# Editing a minibinder against an FHA domain-containing protein

The target, an FHA domain-containing protein from unclassified Synechococcaceae: MYQLTLEWQTGSQLQQAMLTWDPAELETLQTLGRSPDCTVTLLDPARHISGRHAGISFKAETQSFWLRNLTRDRISPQQPNPIWVNGVKVIGQEIPLTPGCQIQLGKLILMVTTIGIPTPTPPVPLSPLSQVKCSRDSDPHLLPISYIGQNCPYCGQLVLSSTVISTAPL

The starting binder, 80 residues long: SEERRQQLRLILDILSKHIARHRERYDSYRAKFEAAERQSAASGRPHPDAGDYRYQANHHLKRIRQYSKAWLEYFIELNQ

The two are predicted to dock like this:
């Protein structure tokens, strides 16, 4: 299961959120901020945290979770609201997350406590007529046809190709 | 061959579902962007999330275009 767990404190209370991704939609943006529309709504009466402040999604090409600052594209005179990850200021770049990362939004510090990324397992034996392949240039991975439109679990490339050889007469 | 034709129909069906899913997301972010623009016009202040809504909508549109291109290529092969 693709998952990432966050922990933070509100006053003396420990808060926790476990974010999960559907393998078919790994690019889904999980949002953090003051807005009730966020995946994780953060209480901040002082309004140092933006309504939609941070987004987390999975990048299949690196097999890792990445943080994006959702205020980066604010239109003047609105200004971006920085994020710090382990003390590194994040505005216009994305940054990979690992267990133990500290994400600062406003004055709140969230810790990434666990990350779960499934190890690819060999699929059940594939019929030649049910195979597709990732777009890797050499030794492309063979996948069930149901992977069309998904990212390859081995290399992260979008699976759009079906160069599976049809059966030839003998 | 009829076996390849059956495979192509399955691929087209799967791609159509991906297109539909991304179209739903695109429509949602586009609506949020348009609502943010109306709020900005009424208040005289830029909406703080408008830029991100536009970015997200464009991302889903890019996926729709990628899947649609693949869909068309398979459709052409099916109808040879």
């Amino acid at each position: 299961m693709y998952q990432l767990t966050l922990e933070w404190q509100t006053g003396s209370q420990l808060q926790q959120a476990m974010l999960t991704w559907d393998p078919a939609e790994l690019e889904t943006l999980q949002t953090l901020g003051r807005s009730p529309d966020c995946t994780v709504t953060l209480l901040d009466p002082a309004r140092h945290i933006s309504g939609r402040h941070a987004g987390i999604s999975f990048k299949a090409e690196t097999q890792s979770f990445w943080l994006r600052n959702l205020t980066r594209d604010r239109i003047s005179p609105q200004q971006p609201n920085p994020i710090w990850v382990n003390g590194v200021k994040v505005i216009g770049q994305e940054i990979p997350l690992t267990p133990g990362c500290q994400i600062q939004l406003g004055k709140l510090i969230l810790m990434v406590t666990t990350i779960g990324i499934p190890t690819p397992t060999p699929p059940v034996p594939l019929s030649p007529l049910s195979q597709v392949k990732c777009s890797r240039d050499s030794d492309p991975h063979l996948l069930p046809i149901s992977y069309i439109g998904q990212n390859c679990p081995y290399c992260g490339q979008l699976v759009l190709s079906s160069t599976v050889i049809s059966t030839a007469p003998l | 061959s009829e076996e390849r034709r059956q495979q192509l129909r399955l691929i087209l069906d799967i791609l159509s579902k991906h297109i539909a899913r991304h179209r739903e997301r695109y429509d949602s972010y586009r609506a949020k962007f348009e609502a943010a623009e109306r709020q900005s016009a009424a208040s005289g202040r830029p909406h703080p999330d408008a830029g991100d809504y536009r970015y997200q909508a464009n991302h889903h549109l890019k996926r729709i275009r990628q899947y649609s291109k693949a869909w068309l290529e398979y459709f052409i092969e099916l109808n040879q």

The binder's two helices and connecting loop span a charged patch of the target (Glu25, Glu27, Arg52, Arg68, Arg74) and a hydrophobic one (Ile145, Ile148, Leu160). All structures and changes in binding here are computed, not measured. Each mutant is compared with the baseline, the best design so far, and edits always refer to the binder.

## Pro48Asp+Gly51Gln

Q: What follows from adding polar side chains in the loop and early helix 2?

A: Predicted binding is stronger. Asp48 keeps proline's backbone hydrogen bond to target Arg74 and also rests against that oppositely charged residue. Gln51 reaches target Asp73 and Ile75, where glycine only grazed Asp73. Either edit could be responsible, and both enter the baseline.

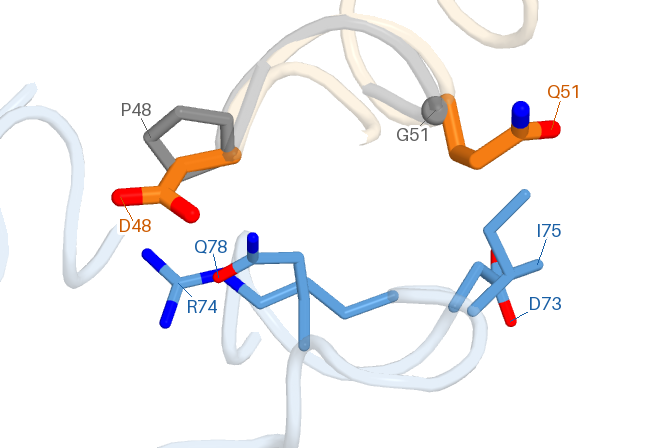
Pro48Asp+Gly51Gln near target Asp73, Arg74 and Ile75, with old side chains gray, new ones orange and target residues blue. Dashes in these pictures mark polar contacts in a single prediction; a bond that most other predictions lack is treated as absent in the text.

## Asp52Glu+Tyr55Leu

Q: How does helix 2 fare with a longer acid and leucine for tyrosine?

A: Predicted affinity decreases sharply. Asp52 pairs with target Arg52 and touches target Leu70, whereas glutamate switches to target Arg68. Leucine loses Tyr55's hydrogen bond and packing with that arginine. New salt bridges form nearby but apparently cannot compensate.

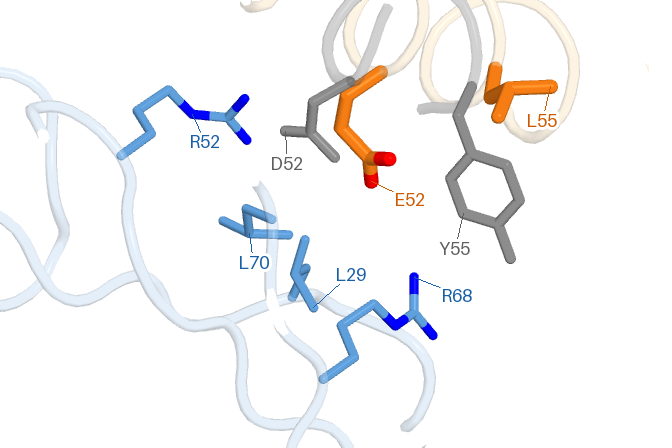
Asp52Glu+Tyr55Leu with target Arg52, Arg68 and Leu70.

## Gln56Lys

Q: What does a positive charge do midway along helix 2?

A: It is predicted to diminish binding greatly. Gln56 lies against target Leu29, but the mutant has no reliable placement. Repulsion from nearby target Arg52 is one possibility.

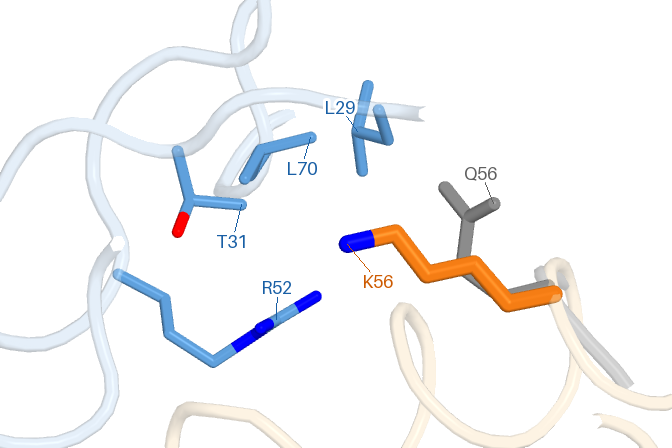
Gln56Lys, overlaid on the baseline pose, with target Leu29, Arg52 and Leu70.

## Arg45Lys

Q: Does the choice of basic residue matter in the loop?

A: Predicted binding is essentially unchanged. Neither side chain makes lasting contact with the target, and Arg45 stays.

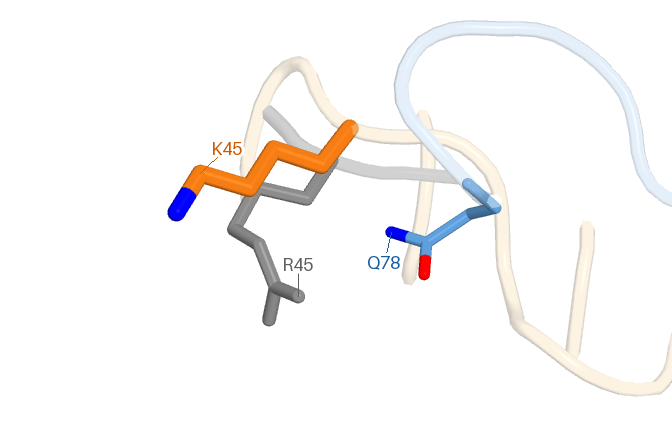
Arg45Lys with target Gln78.

## Tyr29Thr

Q: What happens when a ring in helix 1 gives way to threonine?

A: This mutant is far less likely to bind, by the model. Tyr29 only brushes target Arg52; threonine loses that touch, and binder Gln51 leaves target Ile75. Such small losses hardly explain the drop, though β-branched threonine may also suit the helix poorly.

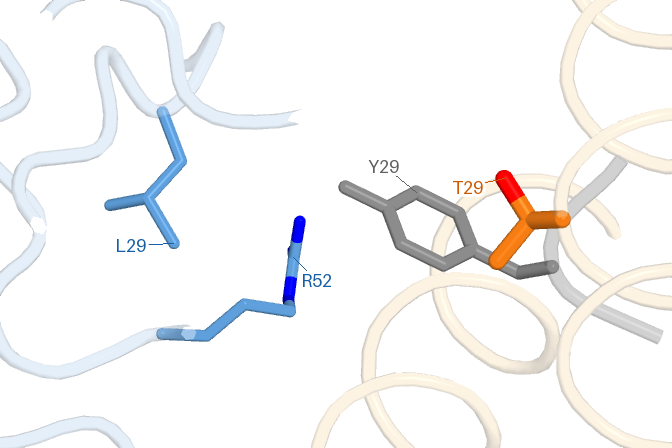
Tyr29Thr with target Leu29 and Arg52.

## Arg45Lys+Tyr53Asn

Q: What if the loop lysine comes with a smaller residue in helix 2?

A: Predicted binding is much weaker, and the model cannot settle on a pose. Since Arg45Lys alone is neutral, Tyr53Asn is the likely cause. Asparagine lacks the broad ring that Tyr53 lays against target Arg52.

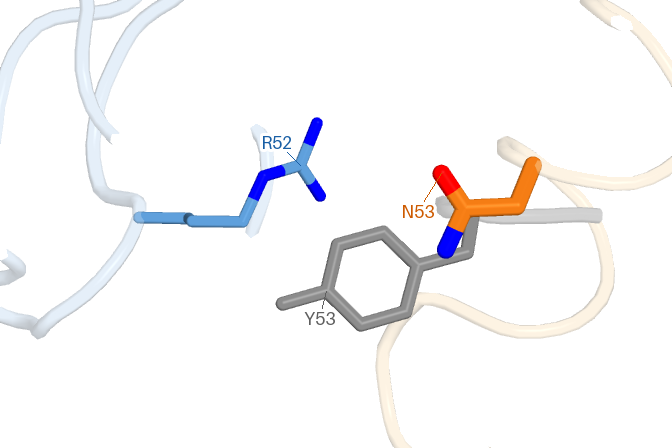
Tyr53Asn with target Arg52.

## Ile14Val

Q: What does trimming one carbon from helix 1 do?

A: It is expected to enhance affinity. Isoleucine packs against target Ile148, while valine only skims it. Elsewhere, binder His18 hydrogen-bonds to target Gly149's backbone, binder Tyr29 to target Arg52, and binder Gln66 meets target Leu158. Helix 1 loses some hydrophobic contacts, but the smaller residue may let the binder settle better overall. Val14 joins the baseline.

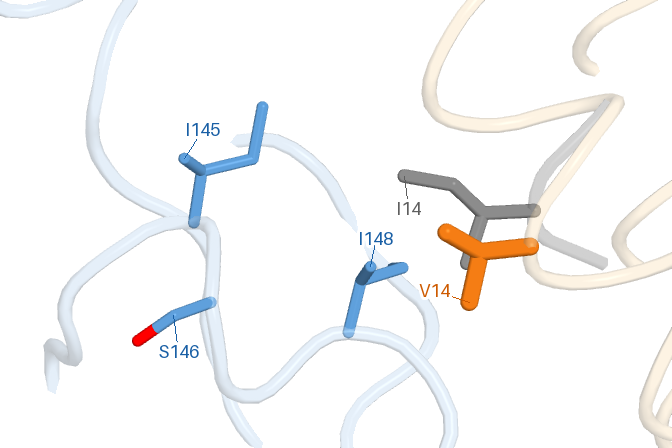
Ile14Val with target Ile145, Ser146 and Ile148.

## Lys32Leu+Gln56Asp

Q: How do leucine in helix 1 and an acid in helix 2 fare together?

A: Predicted affinity decreases steeply, with no dependable pose. In the baseline, Lys32 lightly touches target Asp37, and Gln56 grazes target Leu29, Arg52 and Leu70. Losing a complementary charge could matter, as could placing a charge beside leucines.

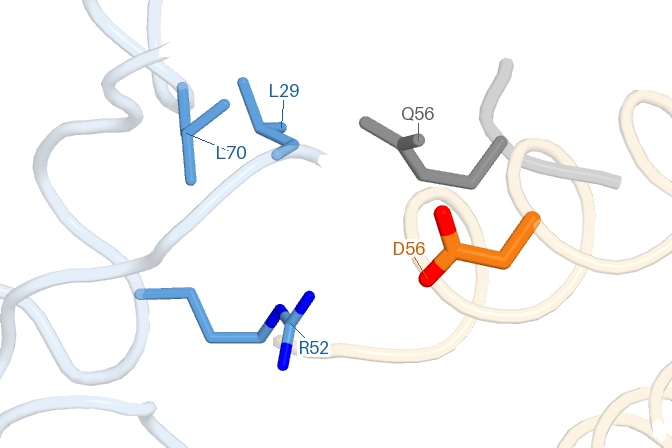
Gln56Asp with target Leu29, Arg52 and Leu70.

## Arg25Met

Q: What comes of replacing this helix 1 charge with methionine?

A: Predicted affinity holds about level. Arg25's salt bridge with target Glu25 disappears, and methionine finds no stable partner. Binder His18 gains a hydrogen bond to that glutamate, perhaps compensating. The baseline keeps Arg25.

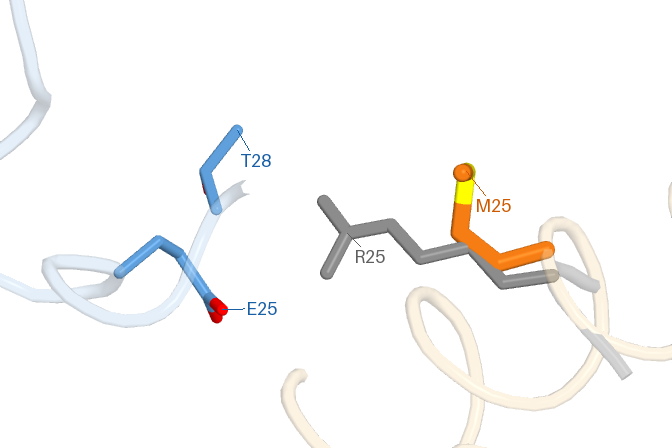
Arg25Met with target Glu25 and Thr28.

## Ala70Leu

Q: What does a larger hydrophobic residue do late in helix 2?

A: The edit is expected to reduce affinity. Both residues contact target Leu160, but with leucine the binder shifts, suggesting too little room. Binder Arg4 trades target Ser162 and Val164 for Ser161, and binder Gln7 leaves target Ile145.

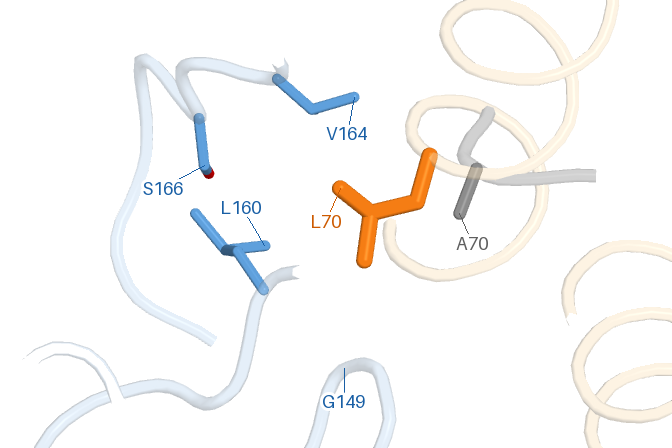
Ala70Leu with target Gly149, Leu160 and Val164.

## Arg4Lys

Q: How does lysine compare with arginine at the start of helix 1?

A: The mutant is about as likely to bind, by the model. Arg4 hydrogen-bonds to target Ser162 and rests on Val164, while lysine merely brushes target Ile165. These peripheral contacts seem dispensable, though Arg4 stays.

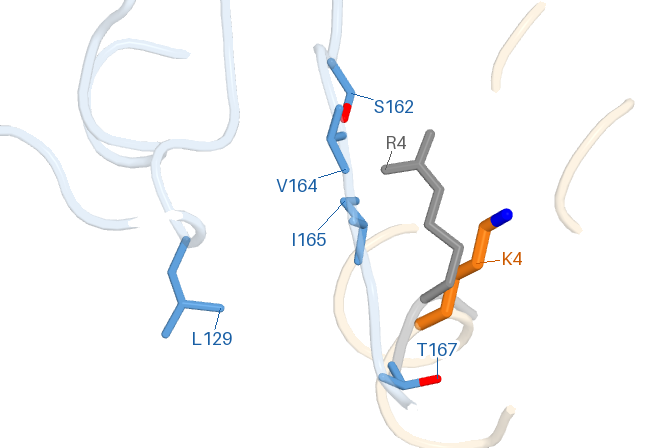
Arg4Lys with target Ser162, Val164 and Ile165.

## Arg21Tyr+Arg63Asn

Q: What if an arginine in each helix becomes neutral?

A: The pair is predicted to diminish binding severely, leaving the pose uncertain. Arg21 forms a salt bridge with target Glu25, and Arg63 pairs with target Glu27 while touching Leu158. Neither replacement can balance those acids, though their separate effects are unknown.

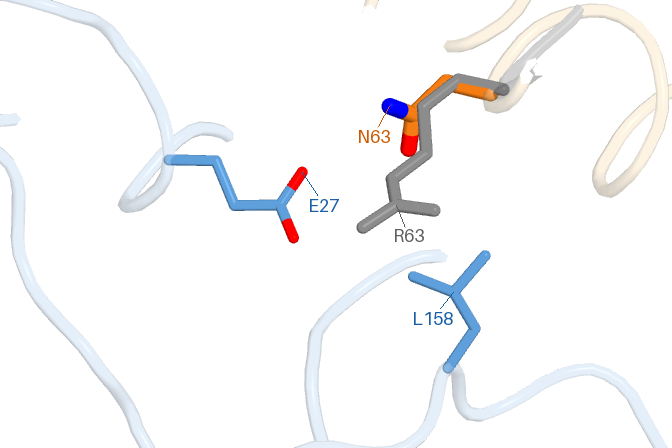
Arg63Asn, overlaid on the baseline pose, with target Glu27 and Leu158.

## Val14Lys

Q: How does a long, charged residue fare here in helix 1?

A: Predicted binding is far weaker, and no convincing pose emerges. Valine sits lightly against target Ile148, a hydrophobic setting that probably suits neither lysine's length nor its charge.

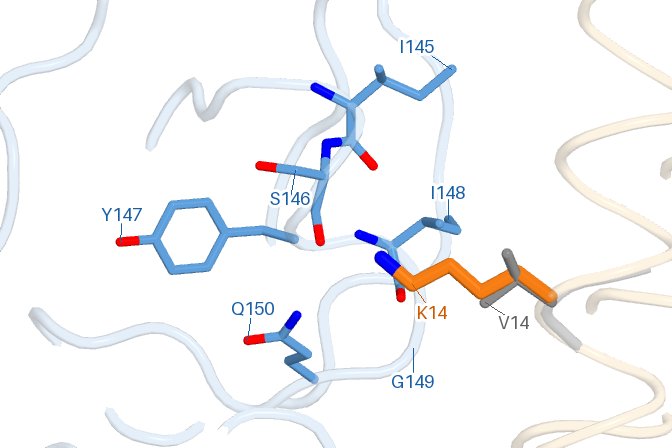
Val14Lys, overlaid on the baseline pose, with target Ile145, Ile148 and Gly149.

## Arg21Gln

Q: Can glutamine stand in for this helix 1 arginine?

A: Predicted affinity decreases. The salt bridge and packing with target Glu25 dwindle to a faint touch, and binder Tyr29 loses its hydrogen bond to target Arg52. Arginine's charge and reach both plausibly matter.

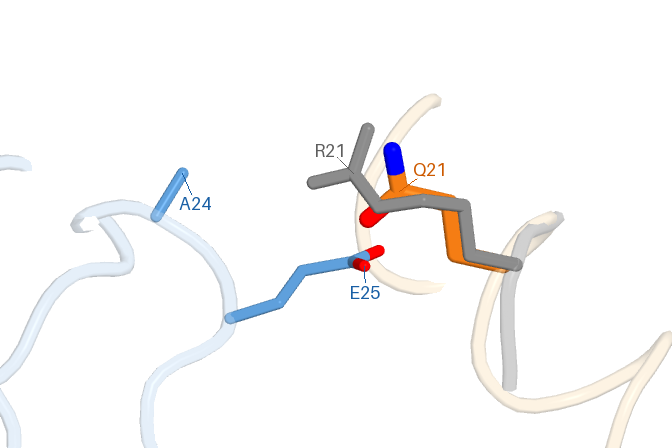
Arg21Gln with target Ala24 and Glu25.

## Asp48Pro

Q: What happens when the loop regains its proline?

A: The mutant is less likely to bind, by the model. The backbone hydrogen bond to target Arg74 survives, but the packing goes, as does binder Tyr29's hydrogen bond to target Arg52. This suggests Asp48 contributes in its own right.

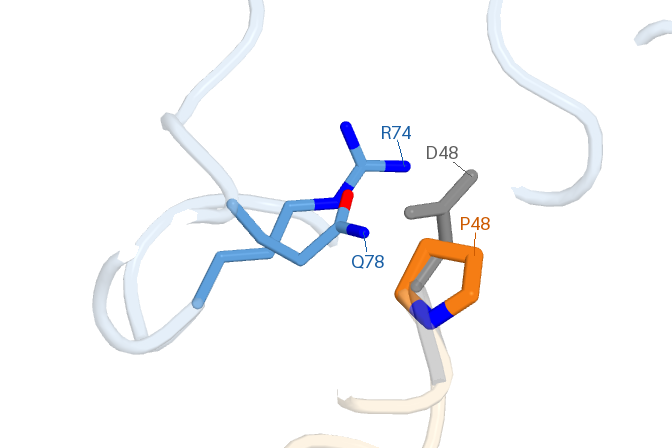
Asp48Pro with target Arg74 and Gln78.

## Arg21Ser+Tyr55Ser

Q: What does a serine in each helix do?

A: Together they are expected to reduce affinity greatly, and the pose becomes unreliable. Serine is probably too short to replace either Arg21 at target Glu25 or Tyr55 at target Arg68.

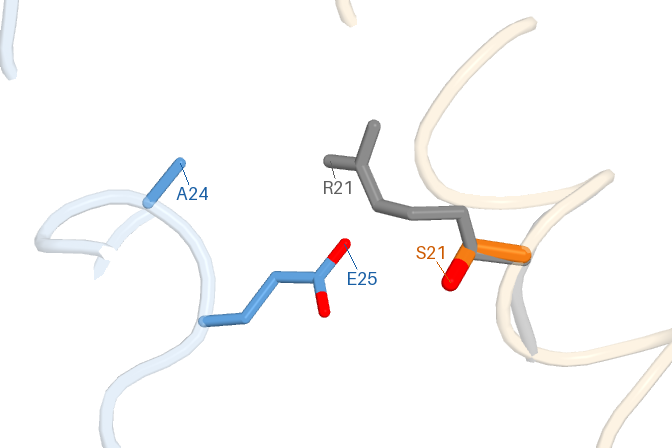
Arg21Ser, overlaid on the baseline pose, with target Ala24 and Glu25.

## The final design

The best design carries Ile14Val+Pro48Asp+Gly51Gln. Its predicted binding is much stronger than the starting binder's, and its interface is modelled with confidence.

Its sequence: SEERRQQLRLILDVLSKHIARHRERYDSYRAKFEAAERQSAASGRPHDDAQDYRYQANHHLKRIRQYSKAWLEYFIELNQ

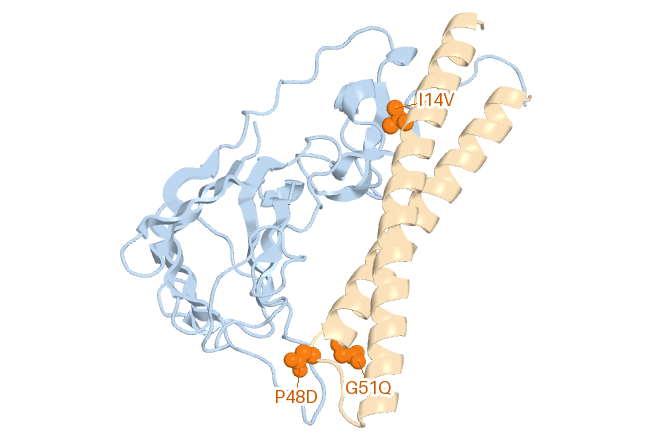
The final complex, with the target pale blue, the binder pale orange and side chains that differ from the start as orange spheres.

## What this target wants

At the charged patch, the predictions favor binder Arg21 opposite target Glu25, Asp48 beside target Arg74, and the rings of Tyr29 and Tyr53 around target Arg52. Binder Asp52, Tyr55 and Arg63 also look worth keeping, though each changes only alongside another edit. Gln51 adds contacts, but its own contribution is untested.

At the hydrophobic patch, they favor small nonpolar residues: binder Val14 by target Ile148 and Ala70 on target Leu160. Binder Ile11, His18, Tyr67 and Tyr74 also line this region but are never varied.

The predictions tolerate the swaps tried at binder positions 4, 25 and 45. They disfavor lysine at 14 or 56, extra bulk at 70, loss of the charge at 21, and small polar replacements for the tyrosines facing the target's arginines.